Client: The target is the bacterial small ribosomal subunit protein bS6: MNRKYDVVSILRPSLDESAIDVIHKEISEVIKSNDGEITEQGVWQKRKFAYQVEGLKEGIYTITTFEGPSNIPSEIDRVLKISDDVIRHKVLKVES

The starting nanobody, numbered sequentially along its chain, is: EVQLVESGGGLVQAGGSLRLSCVASGITQPPGFMAWYRQPPGNERDWVATILGDRTKYADSVKGRFTVSRDNAKNTLYLQMNSLEPEDTATYYCWDFAGDIWGQGTLVTVSS

Consultant: Every structure and binding outcome here comes from a computational prediction rather than a measurement.

Client: The first candidate is Lys57Ile, in the binder's CDR2. How does it fare?

Consultant: Predicted binding is reduced. Lys57 forms a salt bridge with the target's Asp6 and rests against its Val94. Isoleucine keeps only the Val94 contact. The binder's Arg55 switches to Asp6, abandoning the target's Glu40, so one positive side chain is probably too few for these acids. The starting sequence remains the working design.

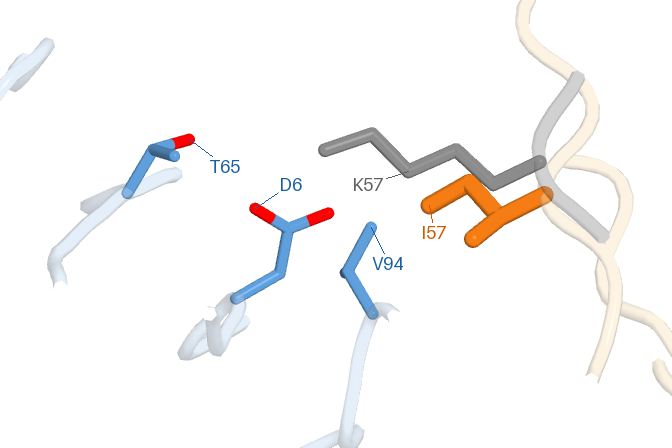
Lys57Ile near the target's Asp6, Thr65 and Val94, with the old side chain in gray, the new one in orange and target residues in blue. Dashes in these pictures mark polar contacts in a single prediction; the text goes by what most predictions agree on, which may be fewer bonds.

Client: What about Gly99Arg, in CDR3?

Consultant: That candidate is less likely to bind, by the model. The backbone of Gly99 hydrogen-bonds to the target's Tyr51. Arginine loses this bond and only grazes the target's Ala50, Tyr51 and Arg88, while the binder's Asp96 and Ile101 also let go of Tyr51. The long side chain seems to unsettle the loop, so glycine stays.

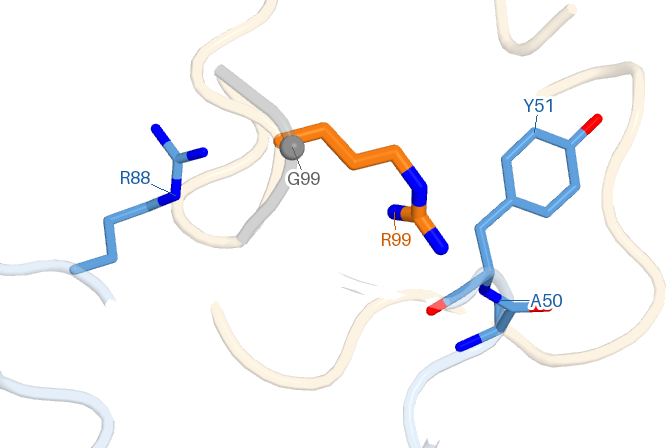
Gly99Arg with the target's Ala50, Tyr51 and Arg88.

Client: And next door, Ala98Leu?

Consultant: Predicted binding improves. Alanine offers just a backbone hydrogen bond to the target's Arg88. Leucine keeps it and reaches the target's Phe49, Tyr51 and Val53. Covering this hydrophobic patch plausibly outweighs the packing that the binder's Asp96 and Ile101 lose against Tyr51. Leu98 enters the working design.

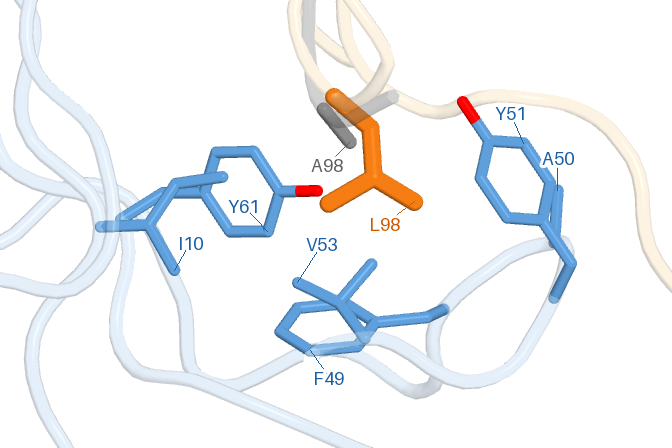
Ala98Leu among the target's Ile10, Phe49, Ala50, Tyr51, Val53 and Tyr61.

Client: What happens with Pro30Leu, in CDR1?

Consultant: By the model, it is more likely to bind. Both residues merely brush the target's Ala50, so direct contact doesn't explain the gain. The binder's Gln29 now lies against Ala50, while Ile27 loses that contact and Thr28 loses its hydrogen bonding there. Removing proline's rigid ring may let the loop settle differently. Leu30 is carried forward alongside Leu98.

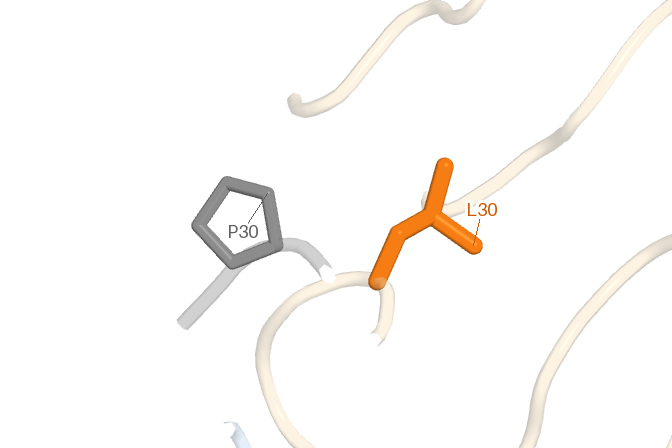
Pro30Leu, with no target residue close enough to be drawn.

Client: How does Gly53Gln do, in CDR2?

Consultant: It lowers predicted binding. Glycine hardly reaches the target's Arg47, whereas glutamine sits against it, and no contact is lost. The contacts leave the result unexplained, though this part of the loop may need a backbone shape that glycine adopts more easily. The working design keeps Gly53.

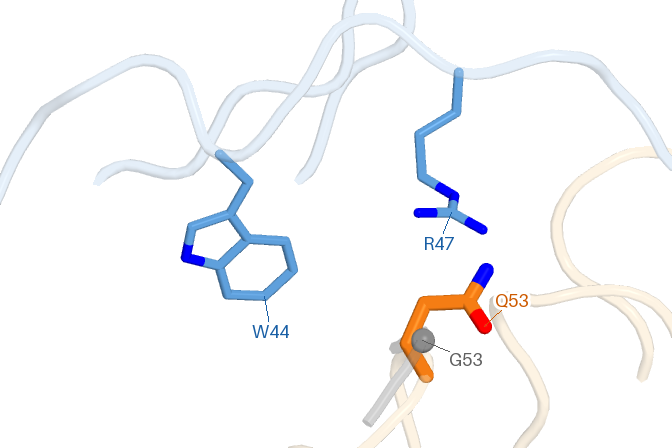
Gly53Gln beside the target's Trp44 and Arg47.

Client: What does Gly99Thr do?

Consultant: The model makes this candidate far less likely to bind. Threonine touches the target's Tyr51, but the backbone hydrogen bond to that residue disappears. So do the binder's Asp96 hydrogen bond and Leu98 contact with the same tyrosine. A branched side chain apparently disturbs how CDR3 holds the ring, and the change is dropped.

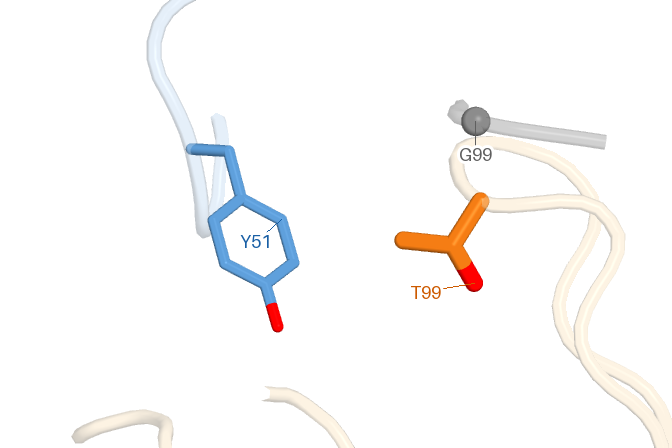
Gly99Thr next to the target's Tyr51.

Client: Next is Leu52Phe, in CDR2.

Consultant: Here predicted binding is improved. Leucine already leans on the target's Trp44, and phenylalanine has the same partner. The likely difference is the quality of the fit, since a flat aromatic ring can offer tryptophan a broader surface than a branched chain can. The working design now holds Leu30, Phe52 and Leu98.

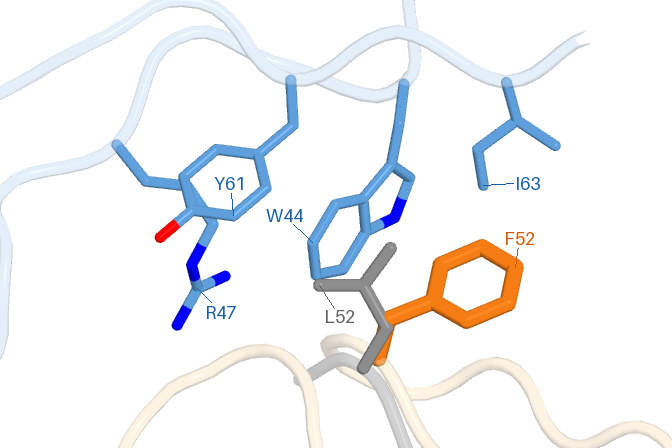
Leu52Phe with the target's Trp44, Arg47, Tyr61 and Ile63.

Client: And Gly32Phe, in CDR1?

Consultant: Predicted binding is essentially unchanged. Glycine only skims the target's Arg47, while phenylalanine settles against both Arg47 and Tyr61. Aromatic rings often pair well with such residues, but any benefit may be offset by the cost of fitting one into the loop. Gly32 is retained.

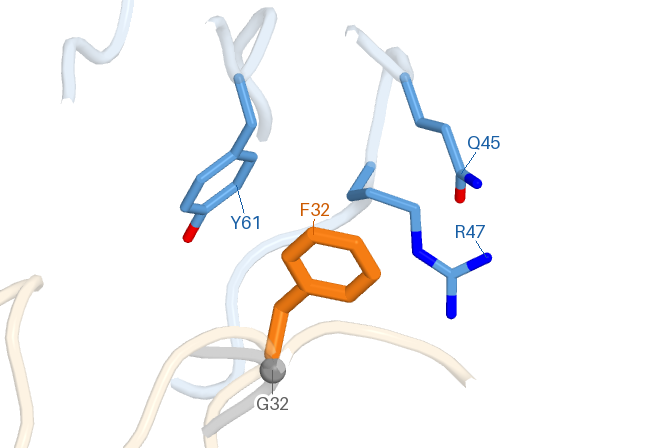
Gly32Phe near the target's Gln45, Arg47 and Tyr61.

Client: What comes of Ile27Trp, also in CDR1?

Consultant: The candidate is less likely to bind, according to the model. Isoleucine rests on the target's Tyr51, and tryptophan spans both Tyr51 and Ala50. However, the binder's Val2 loses Tyr51 and its Pro31 loses Ala50. The large ring seems to displace its neighbours from surface they already cover, so Ile27 stays.

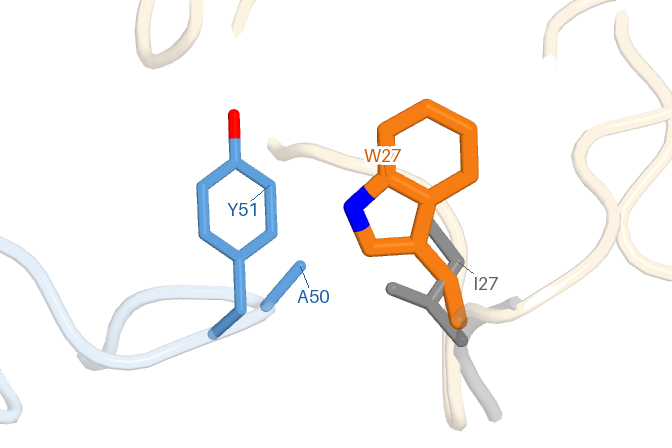
Ile27Trp against the target's Ala50 and Tyr51.

Client: How about Gly99Ile?

Consultant: Predicted binding falls sharply. Isoleucine trades glycine's backbone hydrogen bond to the target's Tyr51 for a nonpolar contact with it. The binder's Asp96, which in the current working design lies against that ring again, loses its packing too. Since isoleucine and threonine both fare badly, bulk or backbone shape looks more important than polarity. Glycine is kept.

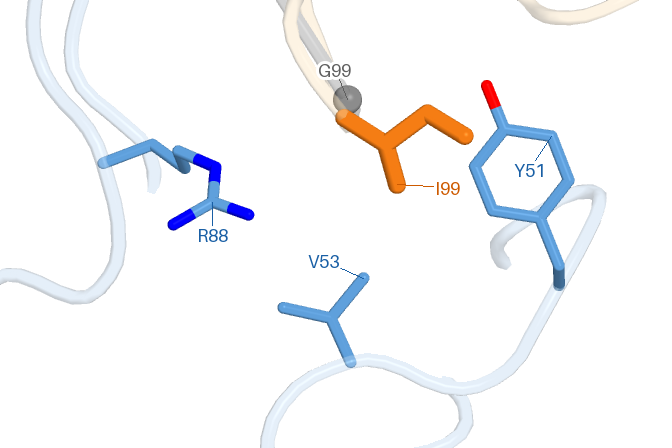
Gly99Ile with the target's Tyr51, Val53 and Arg88.

Client: What if position 98 goes back, with Leu98Ala?

Consultant: The reversal reduces predicted binding. The backbone hydrogen bond to the target's Arg88 survives, but alanine is too short to reach its Phe49, Tyr51 and Val53. This supports the idea that leucine's value lies in covering that patch, even with Leu30 and Phe52 present. Leu98 remains.

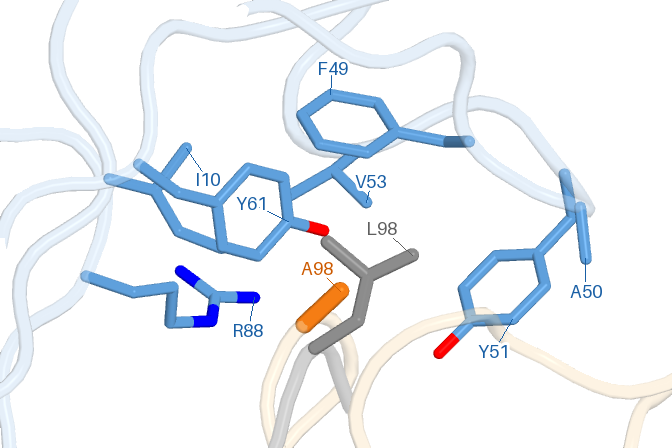
Leu98Ala amid the target's Ile10, Phe49, Ala50, Tyr51, Val53, Tyr61 and Arg88.

Client: What is the prediction for Leu30Asn?

Consultant: Binding becomes less likely, by the model. Asparagine makes only glancing contact with the target's Arg47 and Ala50, much as leucine does with Ala50. The binder's Gln29 loses Ala50, and its Arg70 comes near the target's Arg47, bringing like charges together. Leucine probably helps by positioning the loop, which simply removing proline doesn't guarantee. It stays.

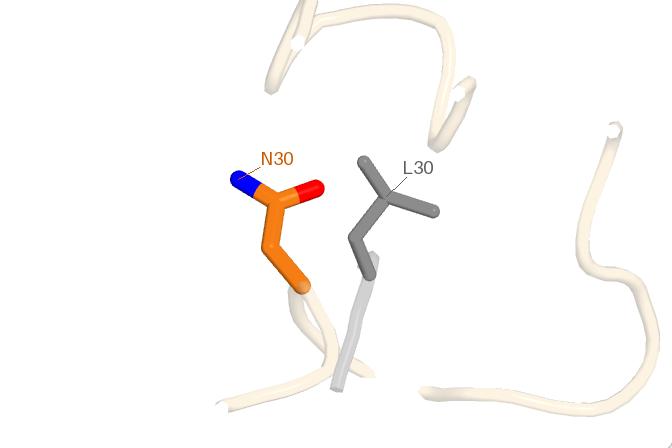
Leu30Asn, with no target residue near enough to appear.

Client: And Leu98Phe?

Consultant: Predicted binding is greatly reduced. Phenylalanine keeps the contacts with the target's Phe49, Tyr51 and Val53 and the backbone bond to Arg88, and it even adds Ile10. Those contacts don't account for the drop. The ring may be too large or rigid for a space that suits leucine, so the working design keeps Leu98.

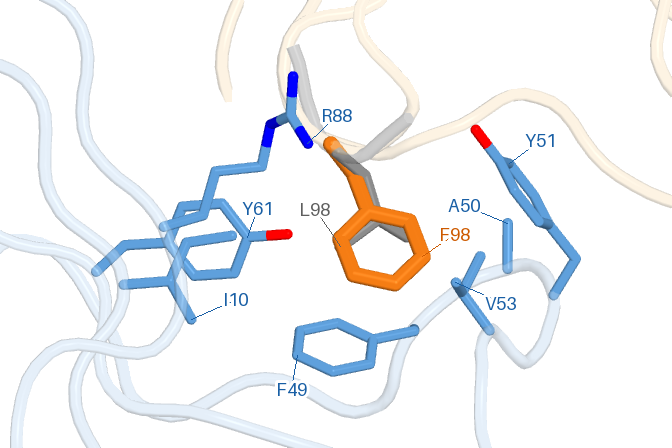
Leu98Phe surrounded by the target's Ile10, Phe49, Ala50, Tyr51, Val53, Tyr61 and Arg88.

Client: How does Asp100Leu, in CDR3, compare?

Consultant: It is about as likely to bind as the working design, by the model. Aspartate sits at the edge of contact with the target's Lys90, while leucine lies along its Arg88. A weak charge attraction may be exchanged for a similarly modest nonpolar contact. Asp100 is left in place.

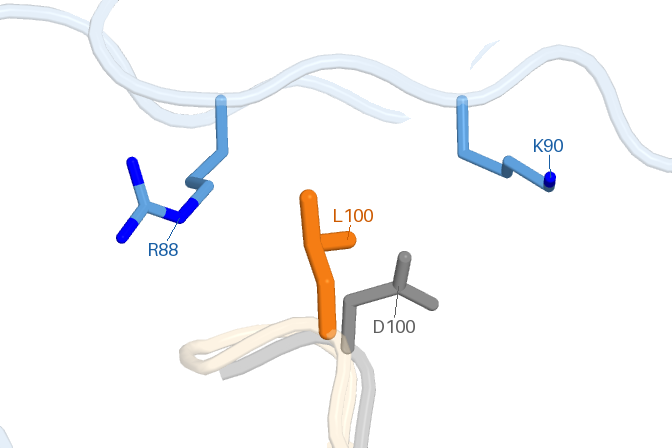
Asp100Leu near the target's Arg88 and Lys90.

Client: What about Gly99Pro?

Consultant: That brings a large drop in predicted binding. Proline has no backbone amide hydrogen and restricts the chain's shape. The hydrogen bond to the target's Tyr51 vanishes, and the binder's Asp96 loses hold of that residue too. New contacts elsewhere, such as the binder's Phe33 with the target's Ile63, apparently can't compensate. The change is not adopted.

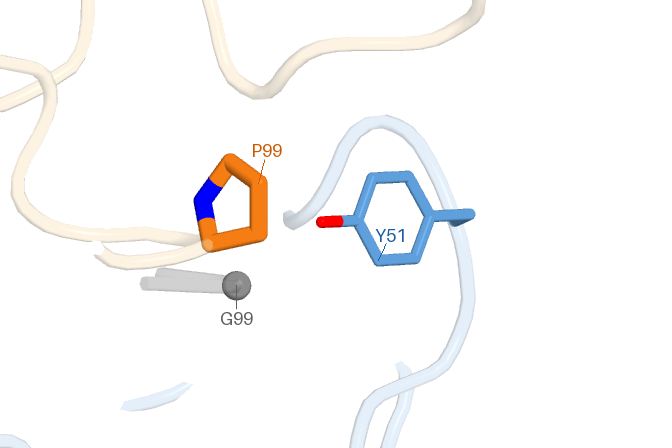
Gly99Pro beside the target's Tyr51.

Client: And Phe33Pro, in CDR1?

Consultant: By the model, it is much less likely to bind. Phe33 bridges the target's Val8, Trp44, Tyr61 and Leu92, whereas proline reaches only Tyr61. The change probably leaves a hydrophobic gap in the middle of the interface, and it may also distort the binder's backbone. Phe33 is retained.

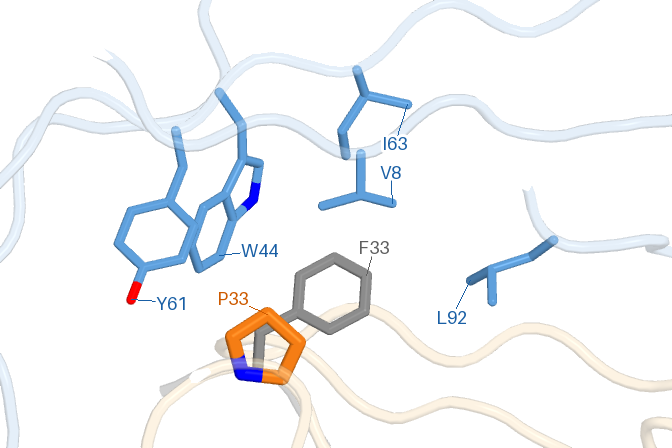
Phe33Pro with the target's Val8, Trp44, Tyr61, Ile63 and Leu92.

Client: What does Gly99Ala give?

Consultant: Predicted binding is strongly reduced. Alanine preserves the backbone hydrogen bond to the target's Tyr51 and also touches the ring, yet the binder's Asp96 loses its packing there and Pro31 loses the target's Ala50. Loss of the backbone bond therefore can't be the whole story at position 99. Every replacement disturbs Asp96's contact with Tyr51, suggesting that the loop needs glycine's small size or backbone freedom. Gly99 stays.

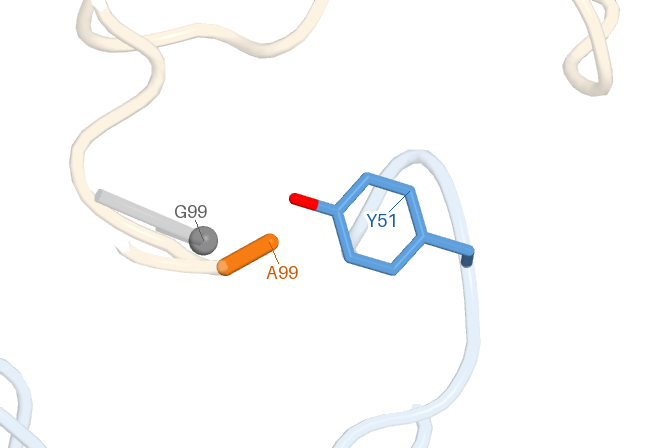
Gly99Ala against the target's Tyr51.

Client: Which design comes out best overall?

Consultant: The one carrying Pro30Leu, Leu52Phe and Ala98Leu. By the model, it is far more likely to bind than the starting nanobody, and its interface is predicted with confidence.

Its sequence is: EVQLVESGGGLVQAGGSLRLSCVASGITQLPGFMAWYRQPPGNERDWVATIFGDRTKYADSVKGRFTVSRDNAKNTLYLQMNSLEPEDTATYYCWDFLGDIWGQGTLVTVSS

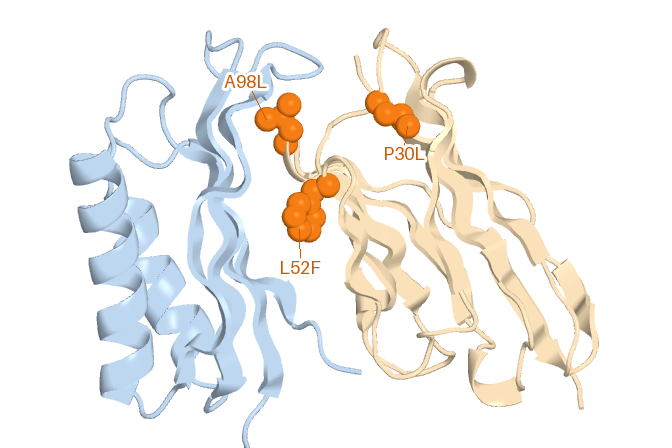
The final complex, with the target in pale blue, the binder in pale orange and the side chains that differ from the start as orange spheres.

Client: So what does this target want from a binder?

Consultant: The predictions favor aromatic side chains on the target's strands. The binder's Phe33 covers Val8, Trp44, Tyr61 and Leu92, and its Phe52 adds to the packing on Trp44. The binder's Phe97 and Trp95 also lie on this face, around the target's Ile10, Lys90 and Leu92, though no candidate tests them.

At the target's loop around Tyr51, they favor a close fit. Binder position 98 does best with leucine, a medium-sized hydrophobic side chain that covers Phe49, Tyr51 and Val53. Position 99 calls for glycine, which joins the binder's Asp96 in hydrogen bonding to Tyr51. Leucine is preferred at binder position 30, probably for loop shape. For the target's acidic Asp6 and Glu40, the predictions favor keeping the positive charges of the binder's Lys57 and Arg55.

They disfavor replacing the binder's Gly99, proline at 33, phenylalanine at 98, tryptophan at 27, glutamine at 53 and removing the charge at 57. Extra contact alone brings no predicted gain at positions 32 and 100, so added bulk is favored only where it fits without unsettling its neighbours.